Substitutions in a minibinder against proteasome assembly chaperone 4

Target, proteasome assembly chaperone 4: MLSEATTPRFQVHTFSHLFLSQQIHFQLTILQDSVFIWIGSEGNEILGNLAIAMPSPLRNNSSTSSSSGTTVLSNDVDETSKQLGQRLATKFNKQFFVSINLPPSTDQMMLSFVEKKVLAIIKGFFS

Starting binder, 64 residues: SLPIEEQFEQFFDEAEERYKNDPSILAFVRQYRSMVRQIFGSGKPISEEALRRLLDFVRQLFLN

Modelled complex:
């Protein structure tokens, strides 16, 4: 049976994972030089945060490579979307839009799980 | 010059007309249009550079 993922002009990768009874949904829209990442928990499928990160133009720098990032939309002072975007932009030398929308009780374990899943998928497309 | 929000609306008008006979692509166009309207409807201050990069992204996605 042919699946509904039939648009050849862009790649959309949609998946879900269960973490400690929390269903977490991922949607990655992937282009040659940019990726849009939306992450939401079941029951909180909103757009409450959005950040963009771009790779640094610096090369052969002896210090930590850097990326620029800015928040487009935020419910509070949460830096999680920006921080993930900056790490991904540095690692893959590409622009990232990141929208992380998880419940207020989210701890570092859930954030690490989310980052691990995103990294695995993106490595499959760009490595 | 044309405000960035109007540039998004003009883009999405063009994209919906281009893909009016392709329901799968039209649905994605409308998903992004809804997202952009939510961003502007939030009332929060937004970097113009970030919005231009988002506009370039949707242009590359749907008009290339």
């Amino acid at each position: 049976m042919l699946s509904e993922a039939t648009t050849p002009r862009f790649q959309v990768h949609t998946f879900s994972h269960l973490f400690l009874s929390q269903q977490i949904h991922f949607q990655l829209t992937i282009l040659q030089d940019s990726v849009f990442i939306w992450i939401g928990s079941e029951g909180n499928e909103i757009l409450g945060n959005l950040a963009i990160a771009m790779p640094s133009p610096l090369r052969n720098n002896s210090s930590t490579s850097s990326s620029s990032g800015t928040t487009v939309l935020s419910n509070d002072v949460d830096e999680t979307s920006k921080q993930l975007g900056q790490r991904l932009a540095t690692k893959f030398n590409k622009q990232f839009f990141v929208s992380i929308n998880l419940p207020p009780s989210t701890d570092q374990m859930m954030l690490s799980f989310v980052e691990k899943k995103v990294l695995a998928i993106i490595k499959g497309f760009f490595s | 010059s044309l405000p960035i929000e109007e540039q998004f609306e003009q883009f999405f008008d063009e994209a919906e007309e281009r893909y009016k006979n392709d329901p799968s692509i039209l649905a994605f166009v409308r998903q992004y249009r809804s997202m952009v309207r939510q961003i502007f409807g939030s009332g929060k201050p937004i970097s113009e550079e970030a919005l231009r990069r988002l506009l370039d992204f949707v242009r590359q996605l749907f008009l290339n």

The site is a largely hydrophobic face of the target's strands, including Val12, Phe36, Ile52 and Phe97, with polar Gln27, Thr29 and Gln95 among them. Target loops add Arg9, Phe10, Leu31 and Leu47. The binder meets this surface mainly with helices 2 and 3 and the loop between them. All structures and binding changes here are computed, and none is measured in the lab. Each candidate is made from the best design so far.

Candidate 1. Applied to the starting binder, Leu54 to Ser is predicted to be highly detrimental to binding. Leu54, on helix 3, rests against target Phe36 and Phe97, and with serine the binder has no reliable placement. A small polar side chain probably leaves this aromatic patch poorly covered. Leu54 stays.

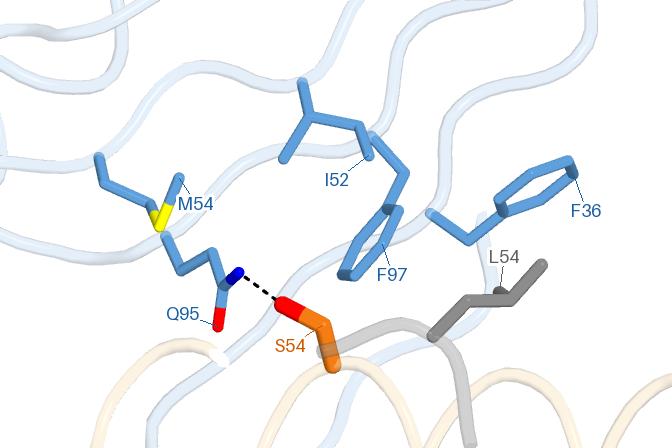
Leu54 to Ser near target Phe36 and Phe97, with the old side chain gray, the new one orange and target residues blue. The close-ups each come from a single predicted structure, whose polar contacts are dashed; some don't hold up in repeat predictions, and the text doesn't count them.

Candidate 2. The variant with Ala27 to Gly and Tyr32 to Ser, both on helix 2, is predicted to engage the target far less strongly than the best design so far. Ala27 has no lasting target contact, while Tyr32 hydrogen bonds to target Thr29 and lies against Phe36. The variant cannot be placed with confidence. Serine may be too short and glycine may loosen the helix, but the effects are not separated. Neither is kept.

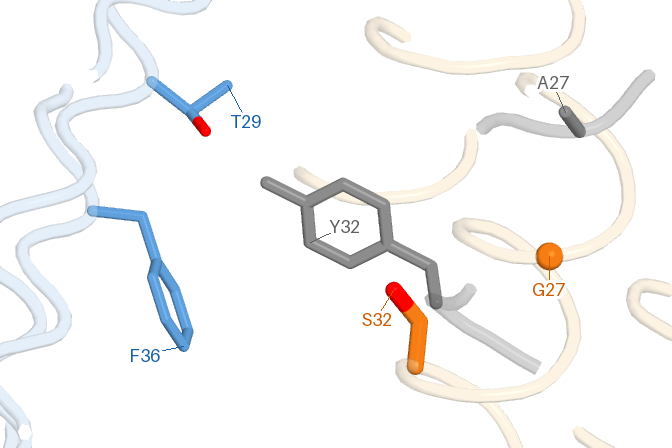
Tyr32 to Ser and Ala27 to Gly, with target Thr29 and Phe36.

Candidate 3. What is modeled here is Gln31 to Lys with Leu54 to Tyr, and the pair appears to impair binding severely. Gln31, on helix 2, hydrogen bonds to target Gln27, and Leu54 covers the aromatic patch. No dependable complex emerges, so the new contacts are unknown and neither substitution can be blamed alone. Both are dropped.

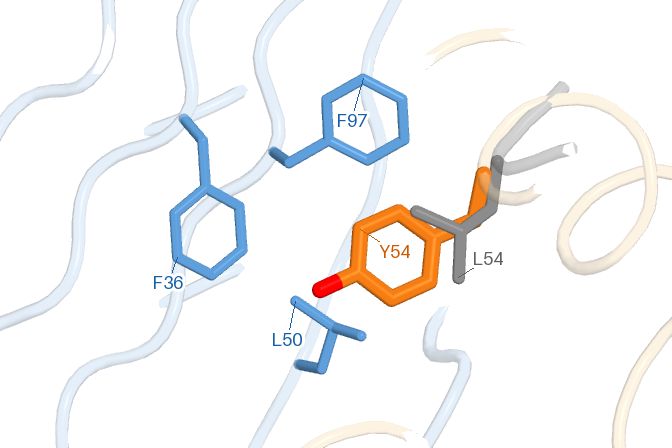
Leu54 to Tyr, with target Phe36, Leu50 and Phe97.

Candidate 4. Introduce Phe57 to Asn and the prediction is a steep decline in binding. From helix 3, Phe57 nestles among target Thr29, Leu31, Ser34, Phe36 and Phe97. With asparagine the binding mode becomes uncertain, probably because a small polar amide cannot fill this broad, mostly nonpolar space. Phe57 stays.

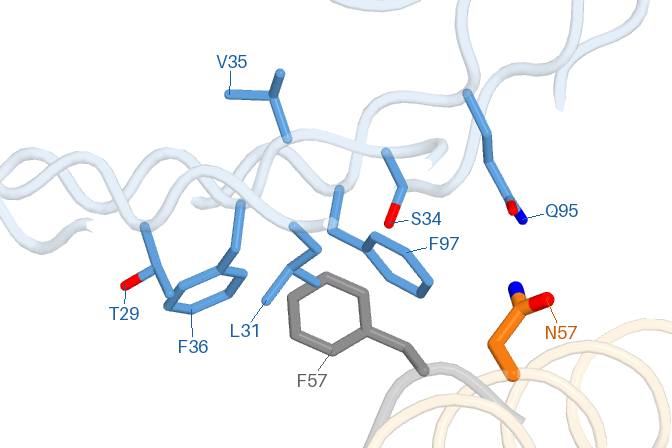
Phe57 to Asn, with target Thr29, Leu31, Ser34, Phe36 and Phe97.

Candidate 5. Judged against the best design so far, Leu54 to Tyr alone confers diminished predicted binding. Tyrosine still meets target Phe36 and Phe97, but its bulk or hydroxyl may suit them less well than leucine does. The loss is milder than in candidate 3, suggesting that Gln31 to Lys adds harm there. The starting design stands.

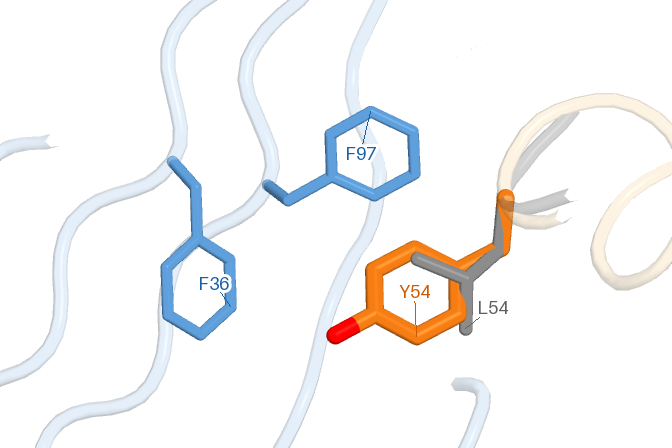
Leu54 to Tyr, with target Phe36 and Phe97.

Candidate 6. Phe28 to Tyr, predicted effect: favorable for binding. Either ring at this helix 2 position lies against target Phe10 and Val12, so the contacts do not explain the gain. Tyr28 is carried forward.

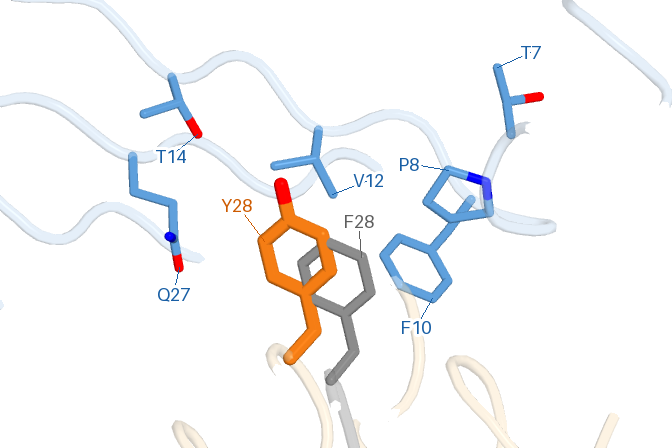
Phe28 to Tyr, with target Phe10, Val12 and Gln27.

Candidate 7. Applied together, Gln60 to Phe and Asn64 to Asp are predicted to be highly detrimental to binding. Phe60, on helix 3, keeps glutamine's contact with target Leu31 and adds Arg9. The binder's last residue goes from grazing that arginine to a backbone hydrogen bond with it. Despite these and other gains, binder Tyr28 loses target Phe10, Tyr32 its hydrogen bond to target Thr29, and Ile46 its contact with target Val72. The pair may shift how the binder sits, and it is dropped.

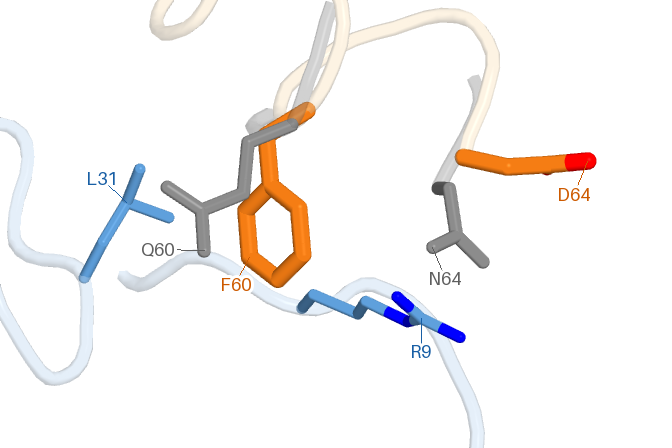
Gln60 to Phe and Asn64 to Asp, with target Arg9 and Leu31.

Candidate 8. The Tyr28 to Leu variant is predicted to engage the target about as strongly as the best design so far. Leucine keeps the contacts with target Phe10 and Val12, which suggests that they do not require an aromatic partner. Tyr28 stays in place.

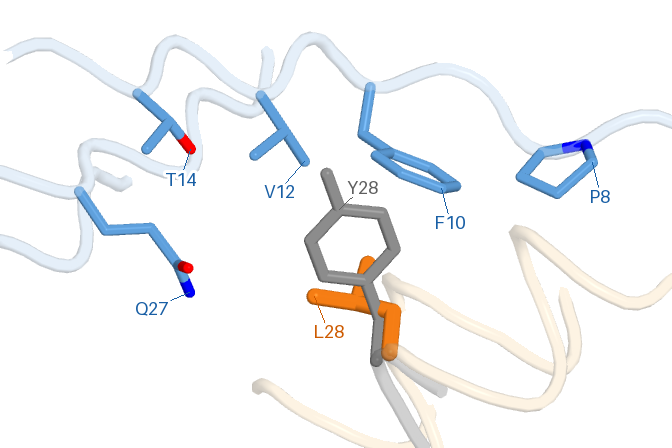
Tyr28 to Leu, with target Phe10, Val12 and Gln27.

Candidate 9. The substitution modeled is Tyr32 to Met, and it appears to impair binding. Methionine still reaches target Phe36 but lacks the hydrogen bond to Thr29. Elsewhere, binder Tyr19 gains target Pro8 and binder Leu54 loses target Phe36. A polar tip may therefore matter at position 32. Tyr32 stays.

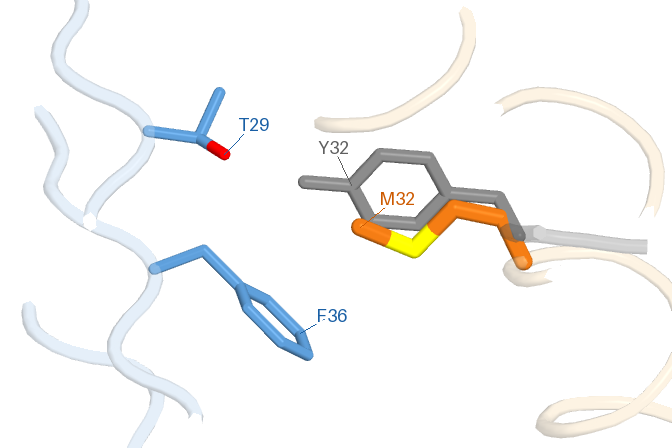
Tyr32 to Met, with target Thr29 and Phe36.

Candidate 10. Introduce Tyr32 to Gly and predicted binding falls sharply. Glycine holds neither target Thr29 nor Phe36. Binder Ile25 gains target Phe10, but binder Ile46 loses target Val72. The larger loss than with methionine plausibly reflects the missing side chain and a less stable helix. Glycine is not kept.

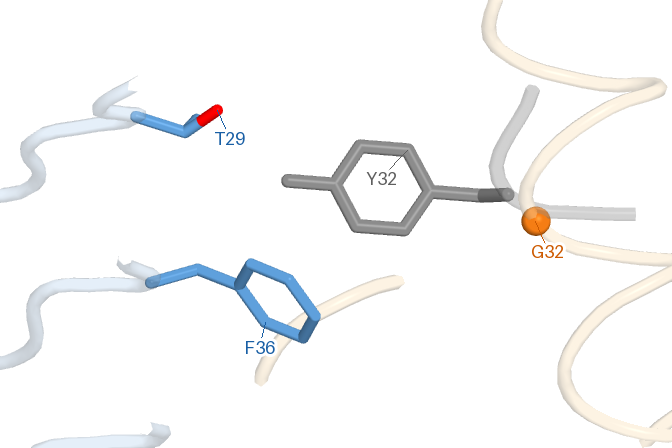
Tyr32 to Gly, with target Thr29 and Phe36.

Candidate 11. Judged against the best design so far, Ile25 to Phe confers essentially no change in predicted binding. Ile25, early in helix 2, only brushes target Arg9. Phenylalanine reaches target Phe10 while binder Tyr28 loses it, so one contact may simply replace another. The substitution is not adopted.

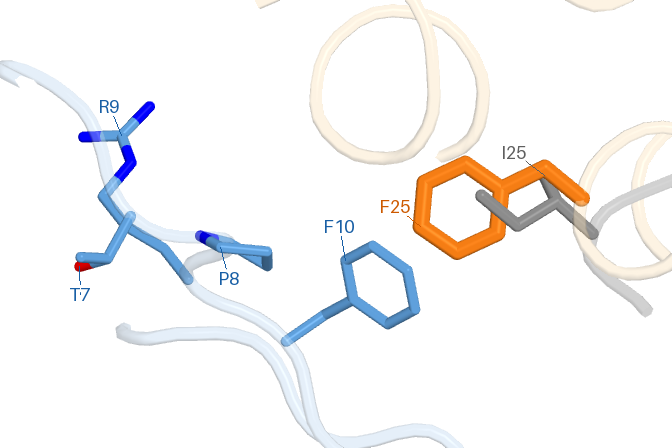
Ile25 to Phe, with target Arg9 and Phe10.

Candidate 12. Ile25 to Ala, predicted effect: favorable for binding. The faint contact with target Arg9 gives way to a steady one with Phe10, although binder Leu54 loses target Phe36. Alanine is small and favors helices, which may let helix 2 settle against the target loop without displacing Tyr28. Ala25 is carried forward with Tyr28.

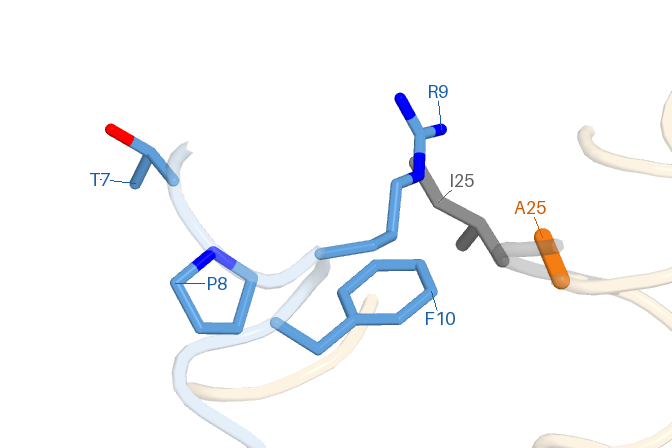
Ile25 to Ala, with target Arg9 and Phe10.

Candidate 13. Applied to this binder, Ile39 to Val with Lys44 to Met is predicted to be detrimental to binding. On helix 2, valine keeps isoleucine's contacts with target Val72 and Leu73. In the following loop, Met44 touches target Leu73 and Ser74 but lacks lysine's hydrogen bond to the Ser74 backbone. That bond may account for the loss, though neither substitution is tested alone. Both are dropped.

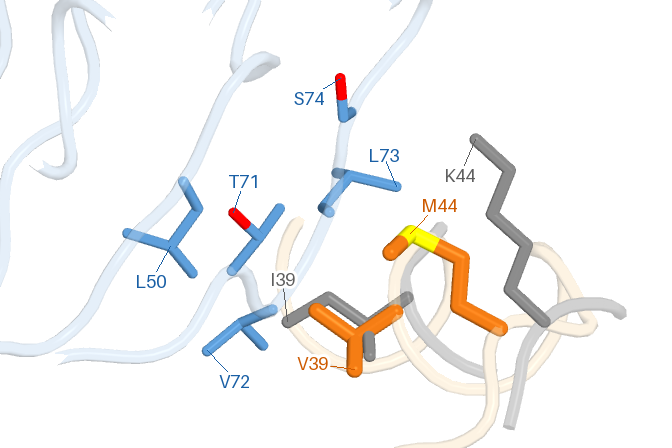
Ile39 to Val and Lys44 to Met, with target Val72, Leu73 and Ser74.

Candidate 14. The Tyr19 to Val variant is predicted to engage the target less strongly than the best design so far. Tyr19 reaches target Phe10 from helix 1. Valine makes no lasting contact, and binder Tyr28 loses Phe10 too, so the longer side chain may help organize this corner. Tyr19 stays.

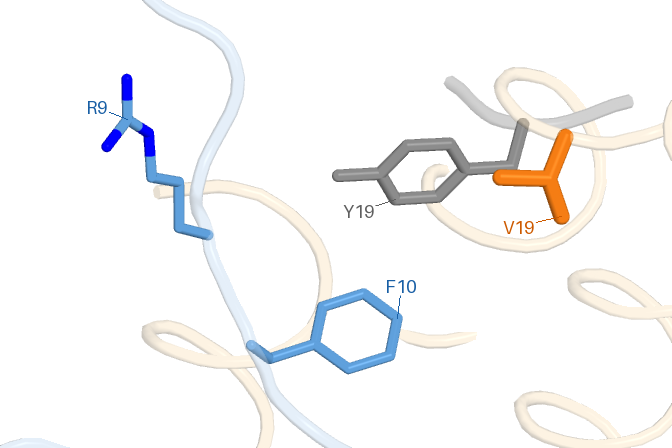
Tyr19 to Val, with target Arg9 and Phe10.

Candidate 15. What is modeled is Tyr32 to Lys with Ile39 to Leu, and the pair appears to enhance binding. Lysine gives up tyrosine's hydrogen bond and only skims target Gln27, Thr29 and Phe36. Residue 39 moves from target Val72 and Leu73 to Leu47 and Leu50. Binder Met35 trades target Phe36 for Trp38, binder Gln38 gains target Ile46, and binder Lys44 switches its hydrogen bond from target Ser74 to Asn49. A closer fit to the target's Leu47 loop may explain the gain, but the credit belongs to the pair. Both are carried forward.

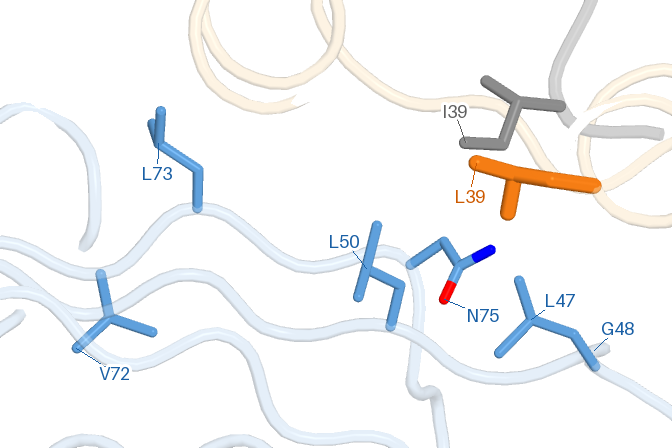
Ile39 to Leu, with target Leu47, Leu50, Val72 and Leu73.

Candidate 16. Introduce Ser24 to Glu and Tyr28 to Leu and the prediction is improved binding. Position 24, on helix 2, has no lasting target contact before or after. Leu28 keeps target Phe10 and Val12 but gives up Thr29, which Tyr28 touches and hydrogen bonds to in this background. Binder Lys32 now lies against that threonine, and binder Gln38 and Leu39 gain contacts with target Leu47, the latter a hydrogen bond between backbones. Binder Tyr19 loses target Phe10. Since Leu28 is neutral in candidate 8, the gain may depend on Glu24, the changed neighbors, or both. Both substitutions are kept.

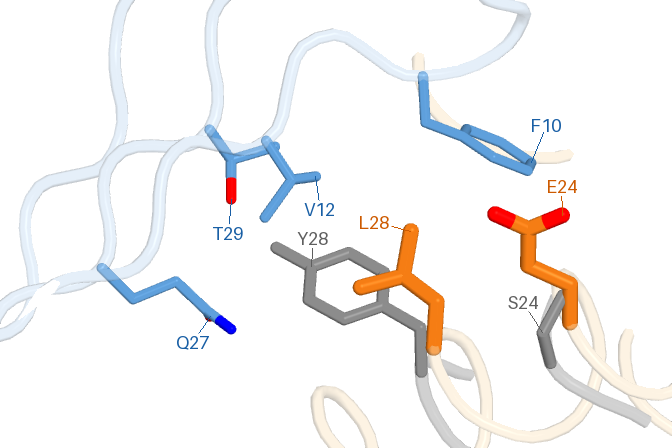
Tyr28 to Leu and Ser24 to Glu, with target Phe10, Val12, Gln27 and Thr29.

Candidate 17. Judged against the best design so far, Met35 to Trp with Arg53 to Gln confers diminished predicted binding. On helix 2, tryptophan meets target Phe36, Trp38 and Leu47, as methionine does in this background. On helix 3, glutamine keeps target Ile52, Phe97 and the hydrogen bond to Gln95, but loses Met54. The binder's loop gains target Val72 and Leu73, while Lys32 loses target Thr29 and Gln38 no longer rests against target Leu47. Extra bulk at 35 or shorter reach at 53 could be responsible. Neither is kept.

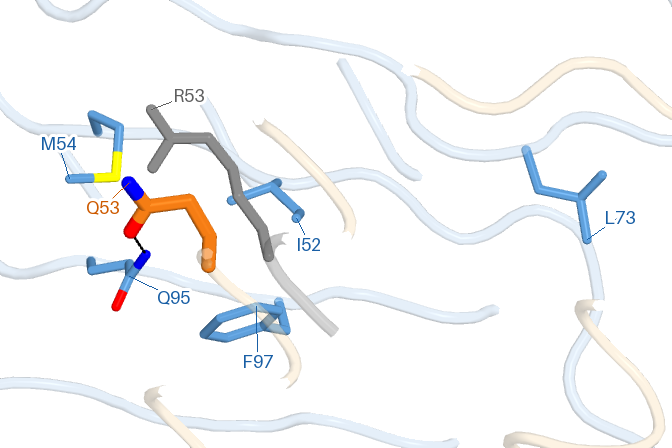
Arg53 to Gln, with target Ile52, Met54, Gln95 and Phe97.

The best design overall is candidate 16, predicted to bind far better than the start. Its net substitutions are Ser24 to Glu, Ile25 to Ala, Phe28 to Leu, Tyr32 to Lys and Ile39 to Leu, and its modeled interface is confident.

Final binder: SLPIEEQFEQFFDEAEERYKNDPEALALVRQKRSMVRQLFGSGKPISEEALRRLLDFVRQLFLN

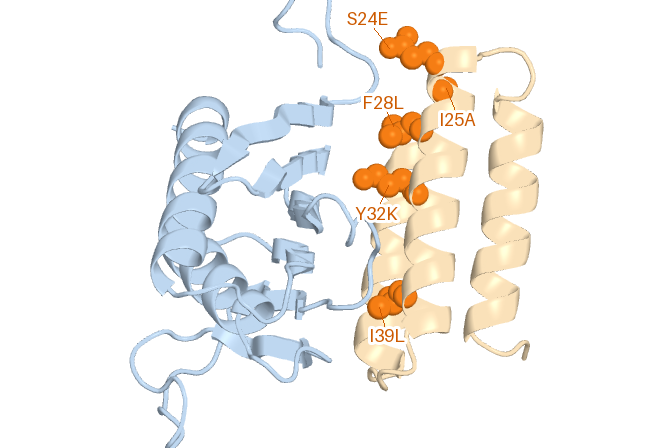
The final complex, with the target pale blue, the binder pale orange and side chains that differ from the start as orange spheres.

Against this target, the predictions favor a hydrophobic center on binder helix 3, with Leu54 and Phe57 covering target Phe36 and Phe97. Beside them, the long Arg53 spans target Ile52 and Met54 and hydrogen bonds to Gln95. On helix 2 they favor a small Ala25 against target Phe10, and leucine or tyrosine at 28 against target Phe10 and Val12. Long side chains with polar tips, Gln31 and Lys32, serve target Gln27 and Thr29, while nonpolar Met35 and Leu39 meet target Leu47. Lys32 and Leu39 are supported only as a pair.

The predictions disfavor small polar residues at binder positions 54 and 57, tyrosine at 54, glycine or methionine at 32, and valine at 19. The paired substitutions at 60 and 64, 39 and 44, and 35 and 53 also fare worse despite making new contacts, so a gained contact is best weighed against what the rest of the interface gives up.